# Shaping a minibinder for a Clostridium DUF4351 protein

The target is a DUF4351 domain-containing protein from an unclassified Clostridium, and the sequence here may be just one domain of it.

Target sequence: MRDKAIRDEKSRLQGARDEGREEGRAEGRQEAKSALAKSTIKLLRKKFKDIPENIIESILKLSLEKLEKINGDIFDIESLEELKKYL

Its site is helical. Small target residues (G28, A32, A35) leave room for a close approach, L36, L43 and F75 offer hydrophobic surface, and S39 and N71 can form hydrogen bonds. The target's charges here include R29, K42, K46 and E68.

We begin with this 91-residue minibinder: SEEIRRAKEMARDVLEGSSDPEEIVLAAYEVFNAFVDATDDDDSNDKIFPIQLRLFSAINKFSRALYSGDGSVSAALEDLRKALEAVIEAA

Predicted complex (target, then binder):
């Protein structure tokens, strides 16, 4: 019984480590997406100076793919109307 | 200015700091934000804008390599380190 309990506890600890690593990567990915969105907004504010808050809120909610599309095109987006097409 | 000096110190901290790539991504975005804020009056400066863009692009490339497996993590990190060095050396 004592030996089985020790092996069971080791198995639980290993599972917790694996789950913690996966949760850490998901949290890191979300933090990186949030940082990307914040930096994207900073560049857009320099480019357009006065961006409506509803557009800012929309950018904060975008998927990573859509944020990356904006960033790839950021120098070609010449108006808020063009920017809205990415939202 | 004090804001530029702070941004450069942050860039040095990233270069000299942790080897944890997830920490590097987040810290590098913070350097970018600080550098853009510190150089706000230099938007038309032909030398500053390319440095801002180089850093942003390098961070995005490194993050994609790290989280999406898109490209080489080590090559993207080297490009990011060069972009951070360019911030430190900016006027």
């Amino acid at each position: 019984m004592r030996d089985k309990a020790i092996r069971d506890e080791k198995s639980r600890l290993q599972g917790a480590r694996d789950e913690g690593r996966e949760e850490g990567r998901a949290e890191g990915r979300q933090e990186a997406k949030s940082a990307l969105a914040k930096s994207t907004i900073k560049l857009l504010r320099k480019k357009f100076k006065d961006i409506p808050e509803n557009i800012i809120e929309s950018i904060l909610k975008l998927s990573l793919e859509k944020l990356e599309k904006i960033n790839g095109d950021i120098f070609d987006i010449e108006s808020l109307e063009e920017l809205k097409k990415y939202l | 200015s004090e804001e530029i000096r702070r941004a450069k110190e942050m860039a040095r901290d990233v270069l000299e700091g942790s080897s944890d790539p997830e920490e590097i991504v987040l810290a590098a975005y913070e350097v970018f934000n600080a550098f853009v804020d510190a150089t706000d009056d230099d938007d038309s400066n032909d030398k500053i804008f390319p440095i801002q863009l180089r850093l942003f692009s390098a961070i995005n490339k490194f993050s994609r390599a790290l989280y999406s497996g898109d490209g080489s993590v080590s090559a993207a990190l080297e490009d990011l380190r060069k972009a951070l060095e360019a911030v430190i050396e900016a006027a």

The binder meets the site mainly through its helices 2 and 3. All structures and outcomes that follow are computed predictions, and none comes from an experiment. Each candidate is built from, and compared with, the best design so far, which we call the reference. Residues belong to the binder unless identified as the target's.

## E22D and L26I

Does the E22D, L26I variant still hold onto the target as well as before? No, it is predicted to hold on less well.

In helix 2, E22 grazes the target's G24, R25 and G28, whereas the shorter D22 finds no lasting partner. I26 rests against target E31, as L26 does. Lost reach or isoleucine's lower helix preference could be responsible.

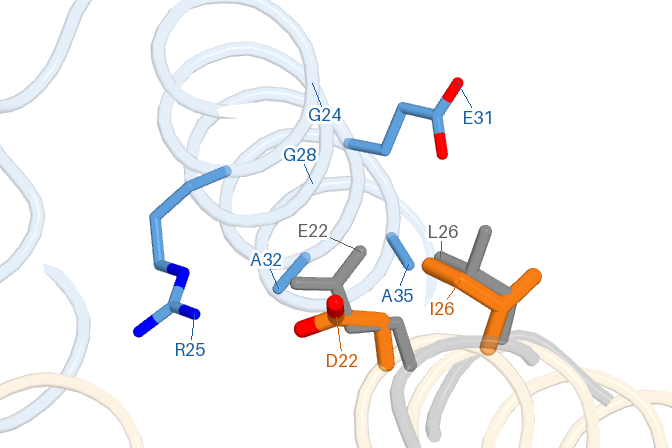
L26I and E22D near target G24, R25, G28 and E31, with old side chains gray, new ones orange and target residues blue. In every panel, a dashed line is a polar contact in that particular model; the text follows the consensus of the predictions, so the two can differ.

## N33L

Would ordering N33L give us a better binder than we have now? No, the prediction is a worse one.

N33, in helix 2, hydrogen-bonds to target S39 and lies against target K42. Leucine touches both and adds target K38, but its side chain cannot form hydrogen bonds. The extra contact apparently does not repay the lost polar interaction.

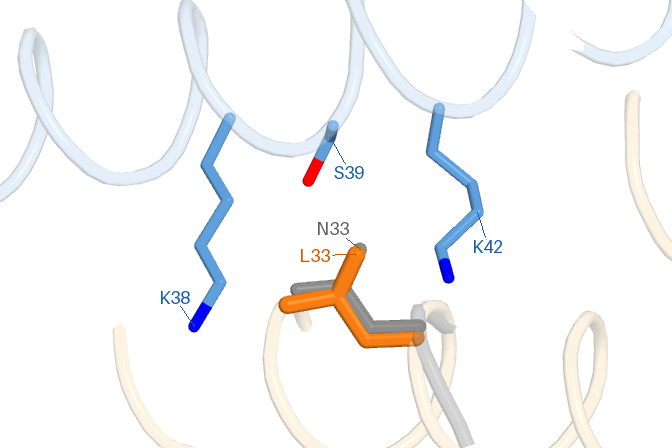
N33L beside target K38, S39 and K42.

## F32M and T39W

Do F32M and T39W make this a weaker binder? Yes, far weaker, by prediction.

In the reference's helix 2, F32 covers target S39 and L43, while T39 brushes target K46. The candidate cannot be placed reliably on the target, so we have no new contacts to read. Losing a flat ring, adding a bulky one, or both could spoil the fit.

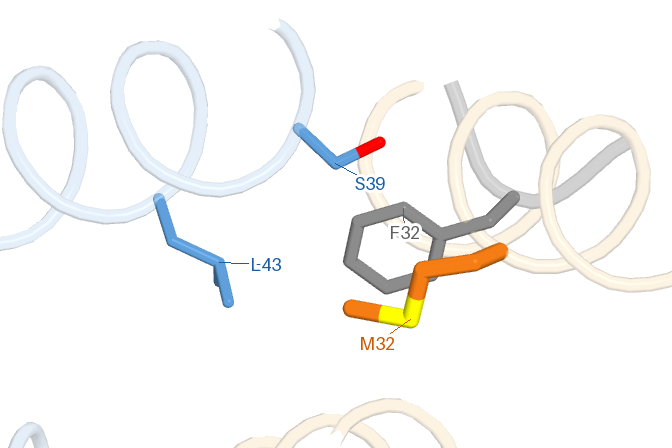
F32M with target S39 and L43.

## F56W

Does the binder hold on as well with F56W? No, its predicted hold is far poorer.

F56, in helix 3, sits among the target's L36, S39, L43 and N71. With tryptophan, no dependable bound arrangement emerges. The side chain is still aromatic, so the likely trouble is a double ring too large for this space.

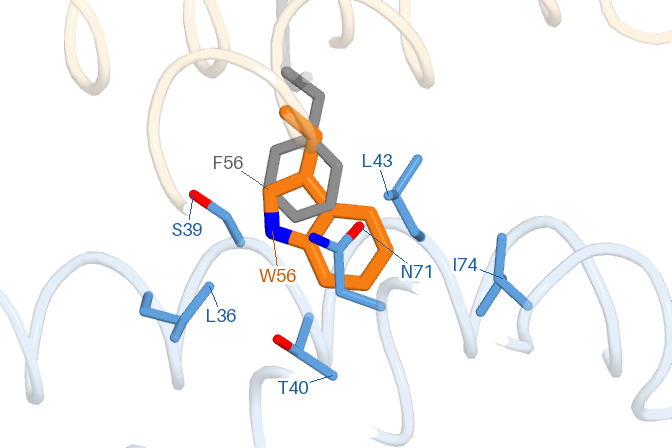
F56W among target L36, S39, L43 and N71.

## Y29M and V36I

Would Y29M with V36I give us a better binder? No, we should expect a worse one.

Both lie in helix 2. M29 keeps tyrosine's contacts with target A35 and L36 but misses target S39. V36 rests on target K42 and K46, which I36 only skims, and F49 also loses target F75. The packing seems to loosen, though we cannot blame either replacement alone.

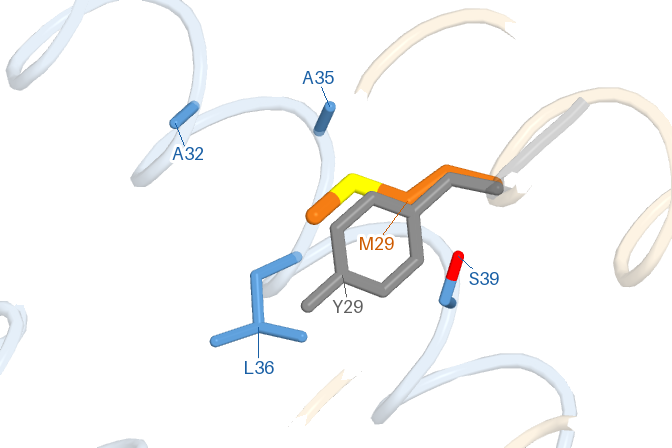
Y29M near target A32, A35, L36 and S39.

## R6E and N33D

Do R6E and N33D weaken binding? Yes, the modelled binding is far weaker.

R6, in helix 1, has no stable target contact. Aspartate keeps the shape of N33, which meets target S39 and K42, but trades a hydrogen-bond donor for a negative charge. No trustworthy complex results. Together with N33L, this suggests that the neutral amide matters, although the charge reversal in helix 1 may contribute.

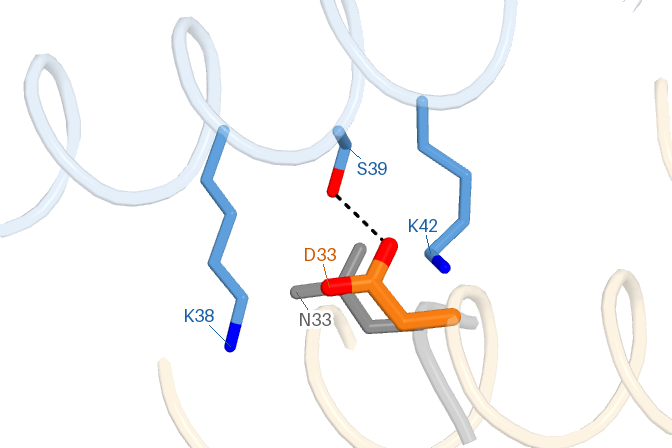
N33D beside target K38, S39 and K42.

## F56S

Does the F56S variant keep its grip on the target? No, it is computed to hold on less well.

Serine hydrogen-bonds to target N71 but gives up the ring's contacts with target L36, S39 and L43. Elsewhere, E22 gains a salt bridge to target R25, while N33 loses its bond to target S39. The new polar links seem a poor trade for hydrophobic bulk.

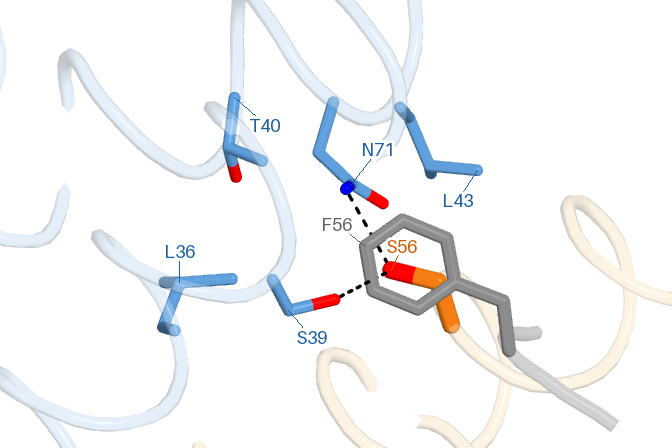
F56S among target L36, S39, L43 and N71.

## F32L

Would ordering F32L get us a better binder? No, a far worse one is predicted.

Leucine preserves the hydrophobic character of F32, yet the candidate finds no convincing position on the target. This replacement comes alone, so we can infer that greasiness is not enough: the ring's shape against target S39 and L43 probably matters.

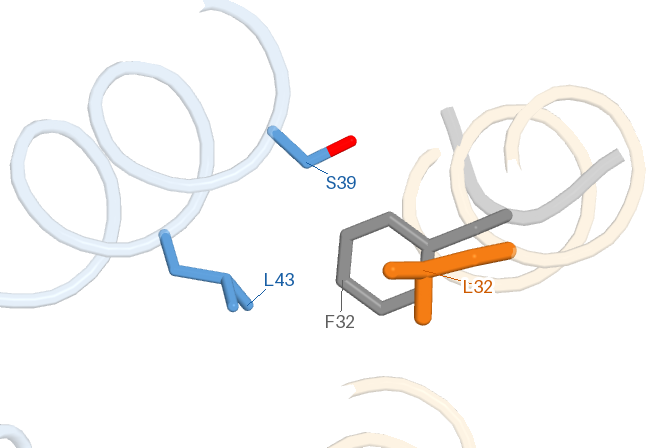
F32L with target S39 and L43.

## S63F

Does S63F make this a weaker binder? No, it is predicted to make a stronger one.

S63, in helix 3, scarcely reaches target A32. Phenylalanine spreads over the target's A32, K33 and L64, plausibly filling space that serine leaves empty. L26 also gains target A32 and F49 gains target K46, though F56 loses target L36. This candidate replaces the starting design as the reference.

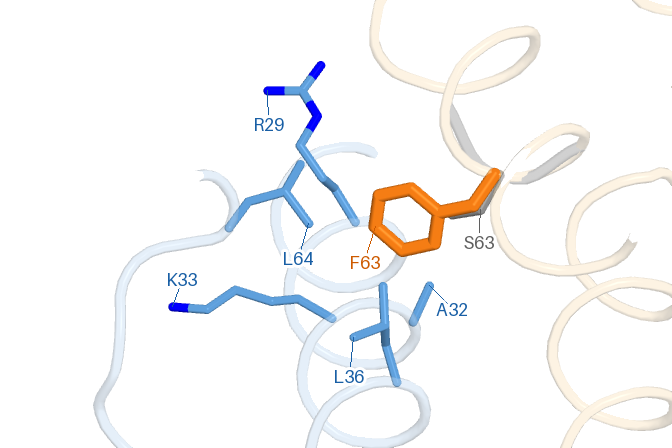
S63F near target R29, A32, K33 and L64.

## F63V

Does the F63V variant hold on as well as our new reference? No, its computed hold is weaker.

Valine keeps target L64 but falls short of target A32 and K33, and L26 also parts from target A32. With both serine and valine trailing phenylalanine, this position appears to reward reach.

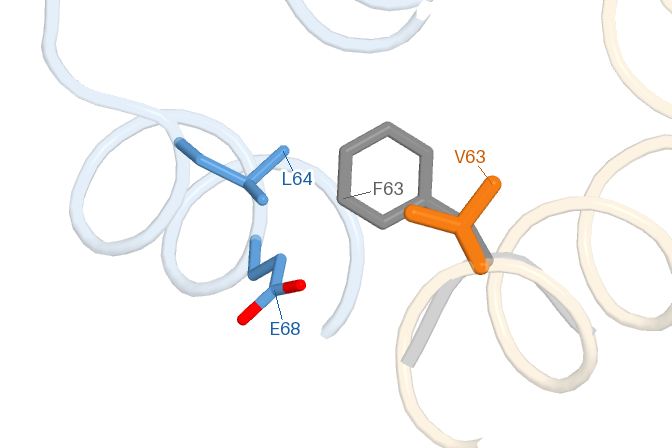
F63V near target L64 and E68, with the old binder laid onto the new pose.

## E2R and I88P

Would E2R with I88P be a better binder to order? No, it is predicted to be far worse.

Neither E2 in helix 1 nor I88 in helix 4 steadily touches the target, and the candidate has no reliable placement, so contacts do not explain this. Proline lacks the backbone hydrogen that a helix needs and may damage the fold.

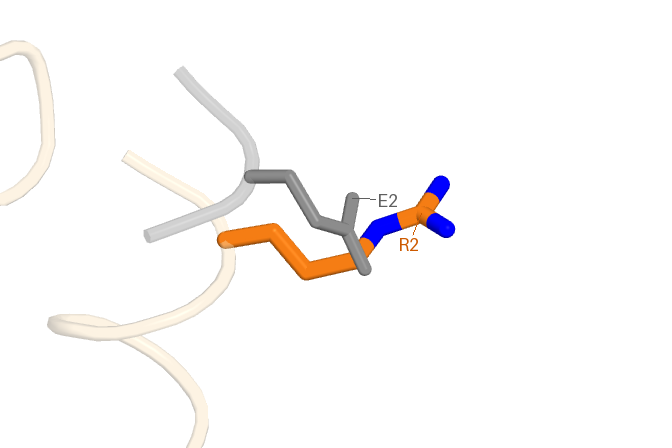
E2R, with the variant laid onto the earlier design's pose and no target residue close enough to draw.

## F32S and T39D

Do F32S and T39D weaken the binder? Yes, its predicted binding is weaker.

S32 loses the ring's contacts with target S39 and L43. D39 forms a salt bridge with target K46, which threonine hardly reaches. That bridge might explain why the setback is milder than with F32L, but neither replacement is tested alone.

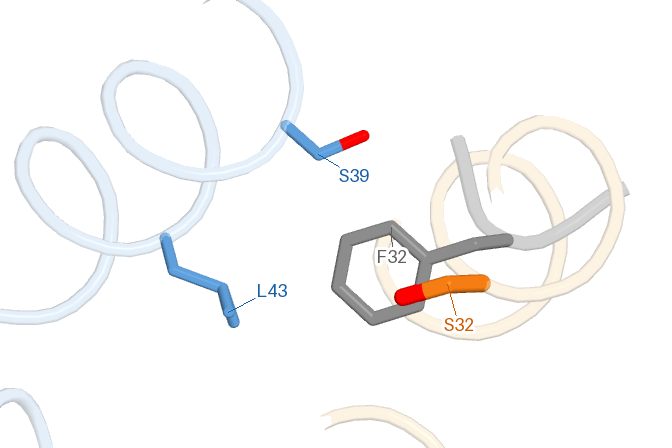
F32S with target S39 and L43.

## V25Y and F49Y

Does the binder hold on as well with V25Y and F49Y? No, it is expected to hold on far less well.

V25, in helix 2, lightly touches target A32, while F49, in helix 3, leans on target K46 and F75. How the candidate would dock is uncertain. Y25 could crowd the interface, or the hydroxyl of Y49 could be buried without a partner.

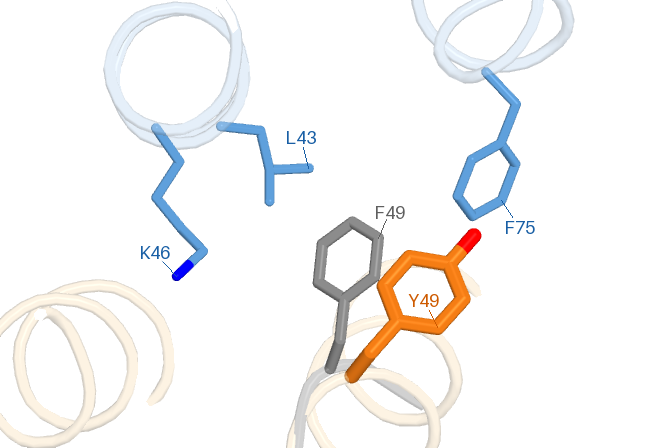
F49Y near target L43, K46 and F75, with the variant laid onto the earlier design's pose.

## F32Y and F56I

Would ordering F32Y with F56I improve on what we have? No, the modelled binder is far worse.

Both phenylalanines meet target S39 and L43, and F56 also reaches target T40 and N71. With a hydroxyl on one ring and a smaller, branched side chain replacing the other, no credible complex appears. Either change could disturb their shared patch.

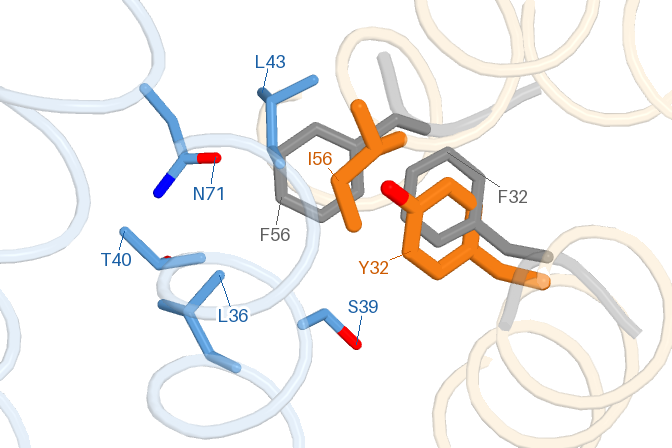
F56I and F32Y around target S39, T40, L43 and N71.

## D37N and S68I

Do D37N and S68I make binding weaker? Yes, far weaker in the prediction.

In helix 2, D37 forms a salt bridge with target K42, while neutral N37 offers only a hydrogen bond. In helix 3, I68 settles against target L64, which serine merely grazes. The lost charge pair is a plausible cause, but isoleucine may carry its own cost.

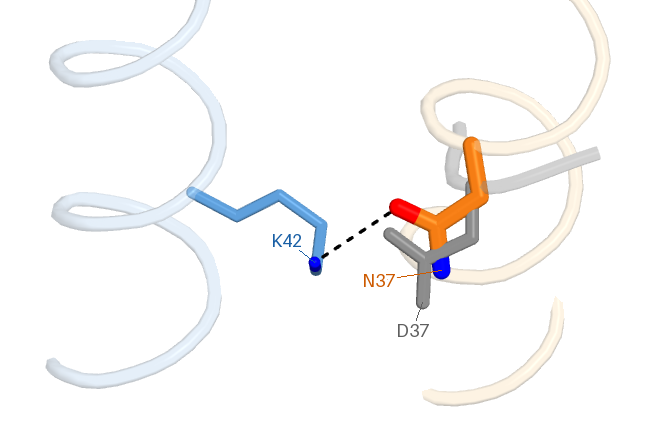
D37N beside target K42.

## L26A

Does the L26A variant still hold onto the target as well? No, its predicted hold is much weaker.

Leucine lies across target E31 and A32, and alanine keeps neither contact. Y67, in helix 3, also loses its packing against target G28. Leucine's length therefore seems to help seat this end of the interface.

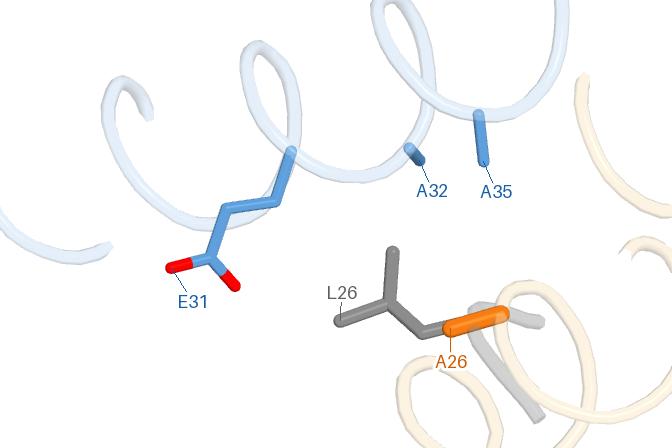
L26A near target E31, A32 and A35.

## I59T and S68D

Would I59T with S68D give us a better binder? Yes, a better one is predicted.

Position 59, in helix 3, makes no lasting target contact with either side chain. D68 exchanges serine's glancing touch on target L64 for a salt bridge with target R29, while Y29 loses target S39. The new charge pair is the likelier explanation, though I59T could act within the binder. Both replacements join S63F in the reference.

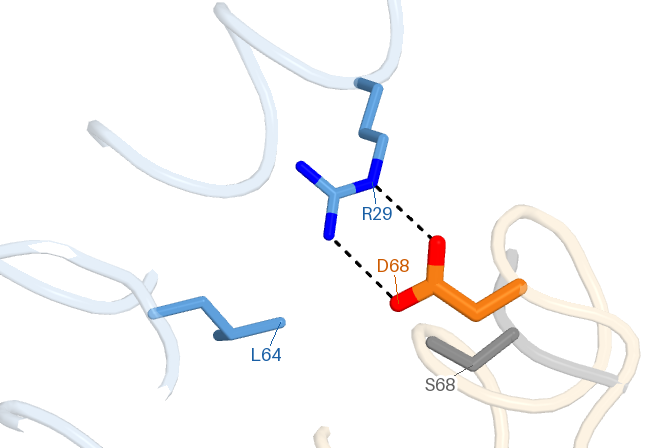
S68D with target R29 and L64.

## F56H and N60Y

Do F56H and N60Y make this a weaker binder? Yes, it is computed to be far weaker.

H56 hydrogen-bonds to target S39 and N71 and keeps target L43, but loses target T40. In helix 3, N60 touches target L36, and Y60 adds target N71 and E68, bonding to the latter's backbone. However, N33 loses its bond to target S39, F49 leaves target F75, and the binder's D68 approaches the target's similarly negative E68. The new bonds seem to come at the expense of the surrounding fit.

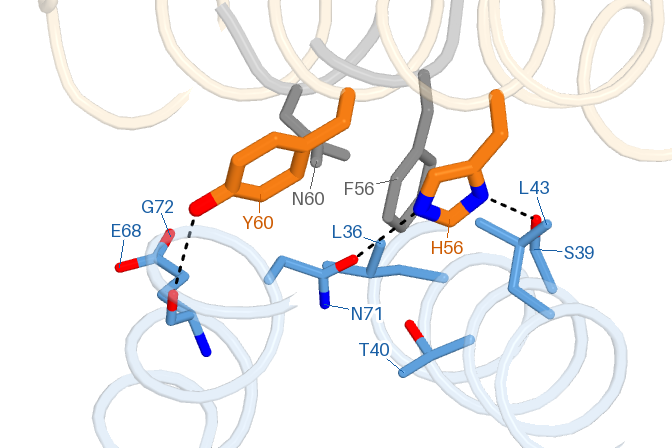
F56H and N60Y among target L36, S39, L43, E68 and N71.

## D46R and F56L

Does the D46R, F56L variant hold on as well as before? Yes, about as well, by prediction.

Position 46, in helix 3, has no steady target partner before or after. L56 retains target N71 but loses target S39, T40 and L43. Meanwhile D40 gains target K46 and N60 gains target E68, which may compensate. Leucine seems tolerable in this pairing, but neither replacement is carried forward.

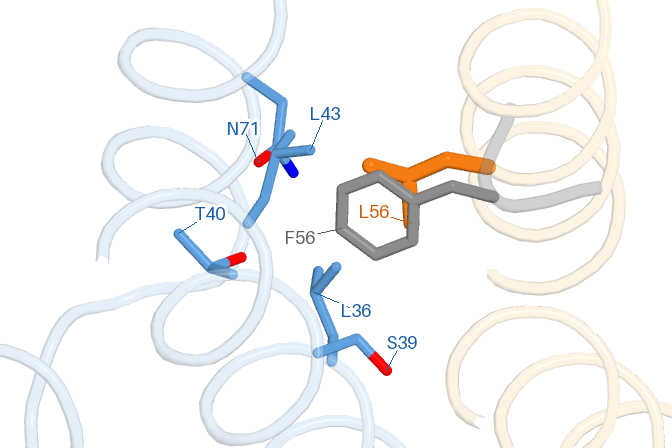
F56L among target S39, T40, L43 and N71.

## The design with I59T, S63F and S68D

The best design overall carries these replacements, all in helix 3, and is predicted to be a far better binder than the start.

Final sequence: SEEIRRAKEMARDVLEGSSDPEEIVLAAYEVFNAFVDATDDDDSNDKIFPIQLRLFSATNKFFRALYDGDGSVSAALEDLRKALEAVIEAA

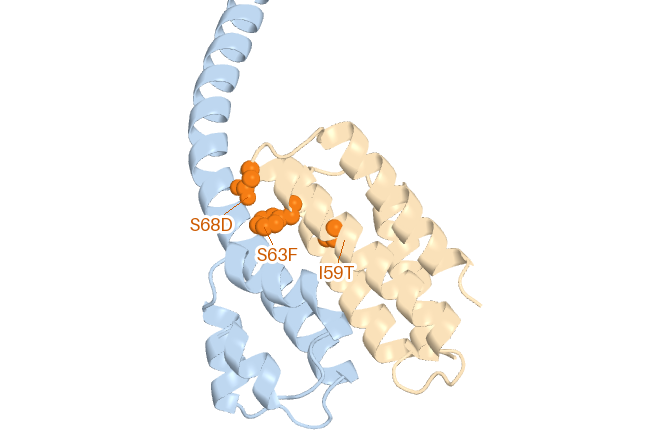
The whole final complex, with the target pale blue, the binder pale orange and the side chains from I59T, S63F and S68D as orange spheres.

So what does this target want from a binder? The predictions favor a closely fitted hydrophobic center, with F32 and F56 against target S39 and L43, and F49 and L53 against target F75. Position 32 does best with phenylalanine. Position 56 appears to want moderate hydrophobic bulk: leucine passes alongside D46R, whereas serine and tryptophan fare worse.

Toward the target's small G28 and A32, the favored side chains have reach: leucine at 26 and phenylalanine at 63, accompanied by Y67, with Y29 covering target A35 and L36. The favored polar residues each have a matching partner, namely the amide of N33 for target S39, and the acids D37 and D68 for target K42 and R29. The evidence for those acids comes only from paired replacements.

The predictions argue against shortening the hydrophobic anchors, putting proline in a helix, and assuming that a similar side chain is a safe one. They also caution against gaining new hydrogen bonds at the cost of contacts already in place.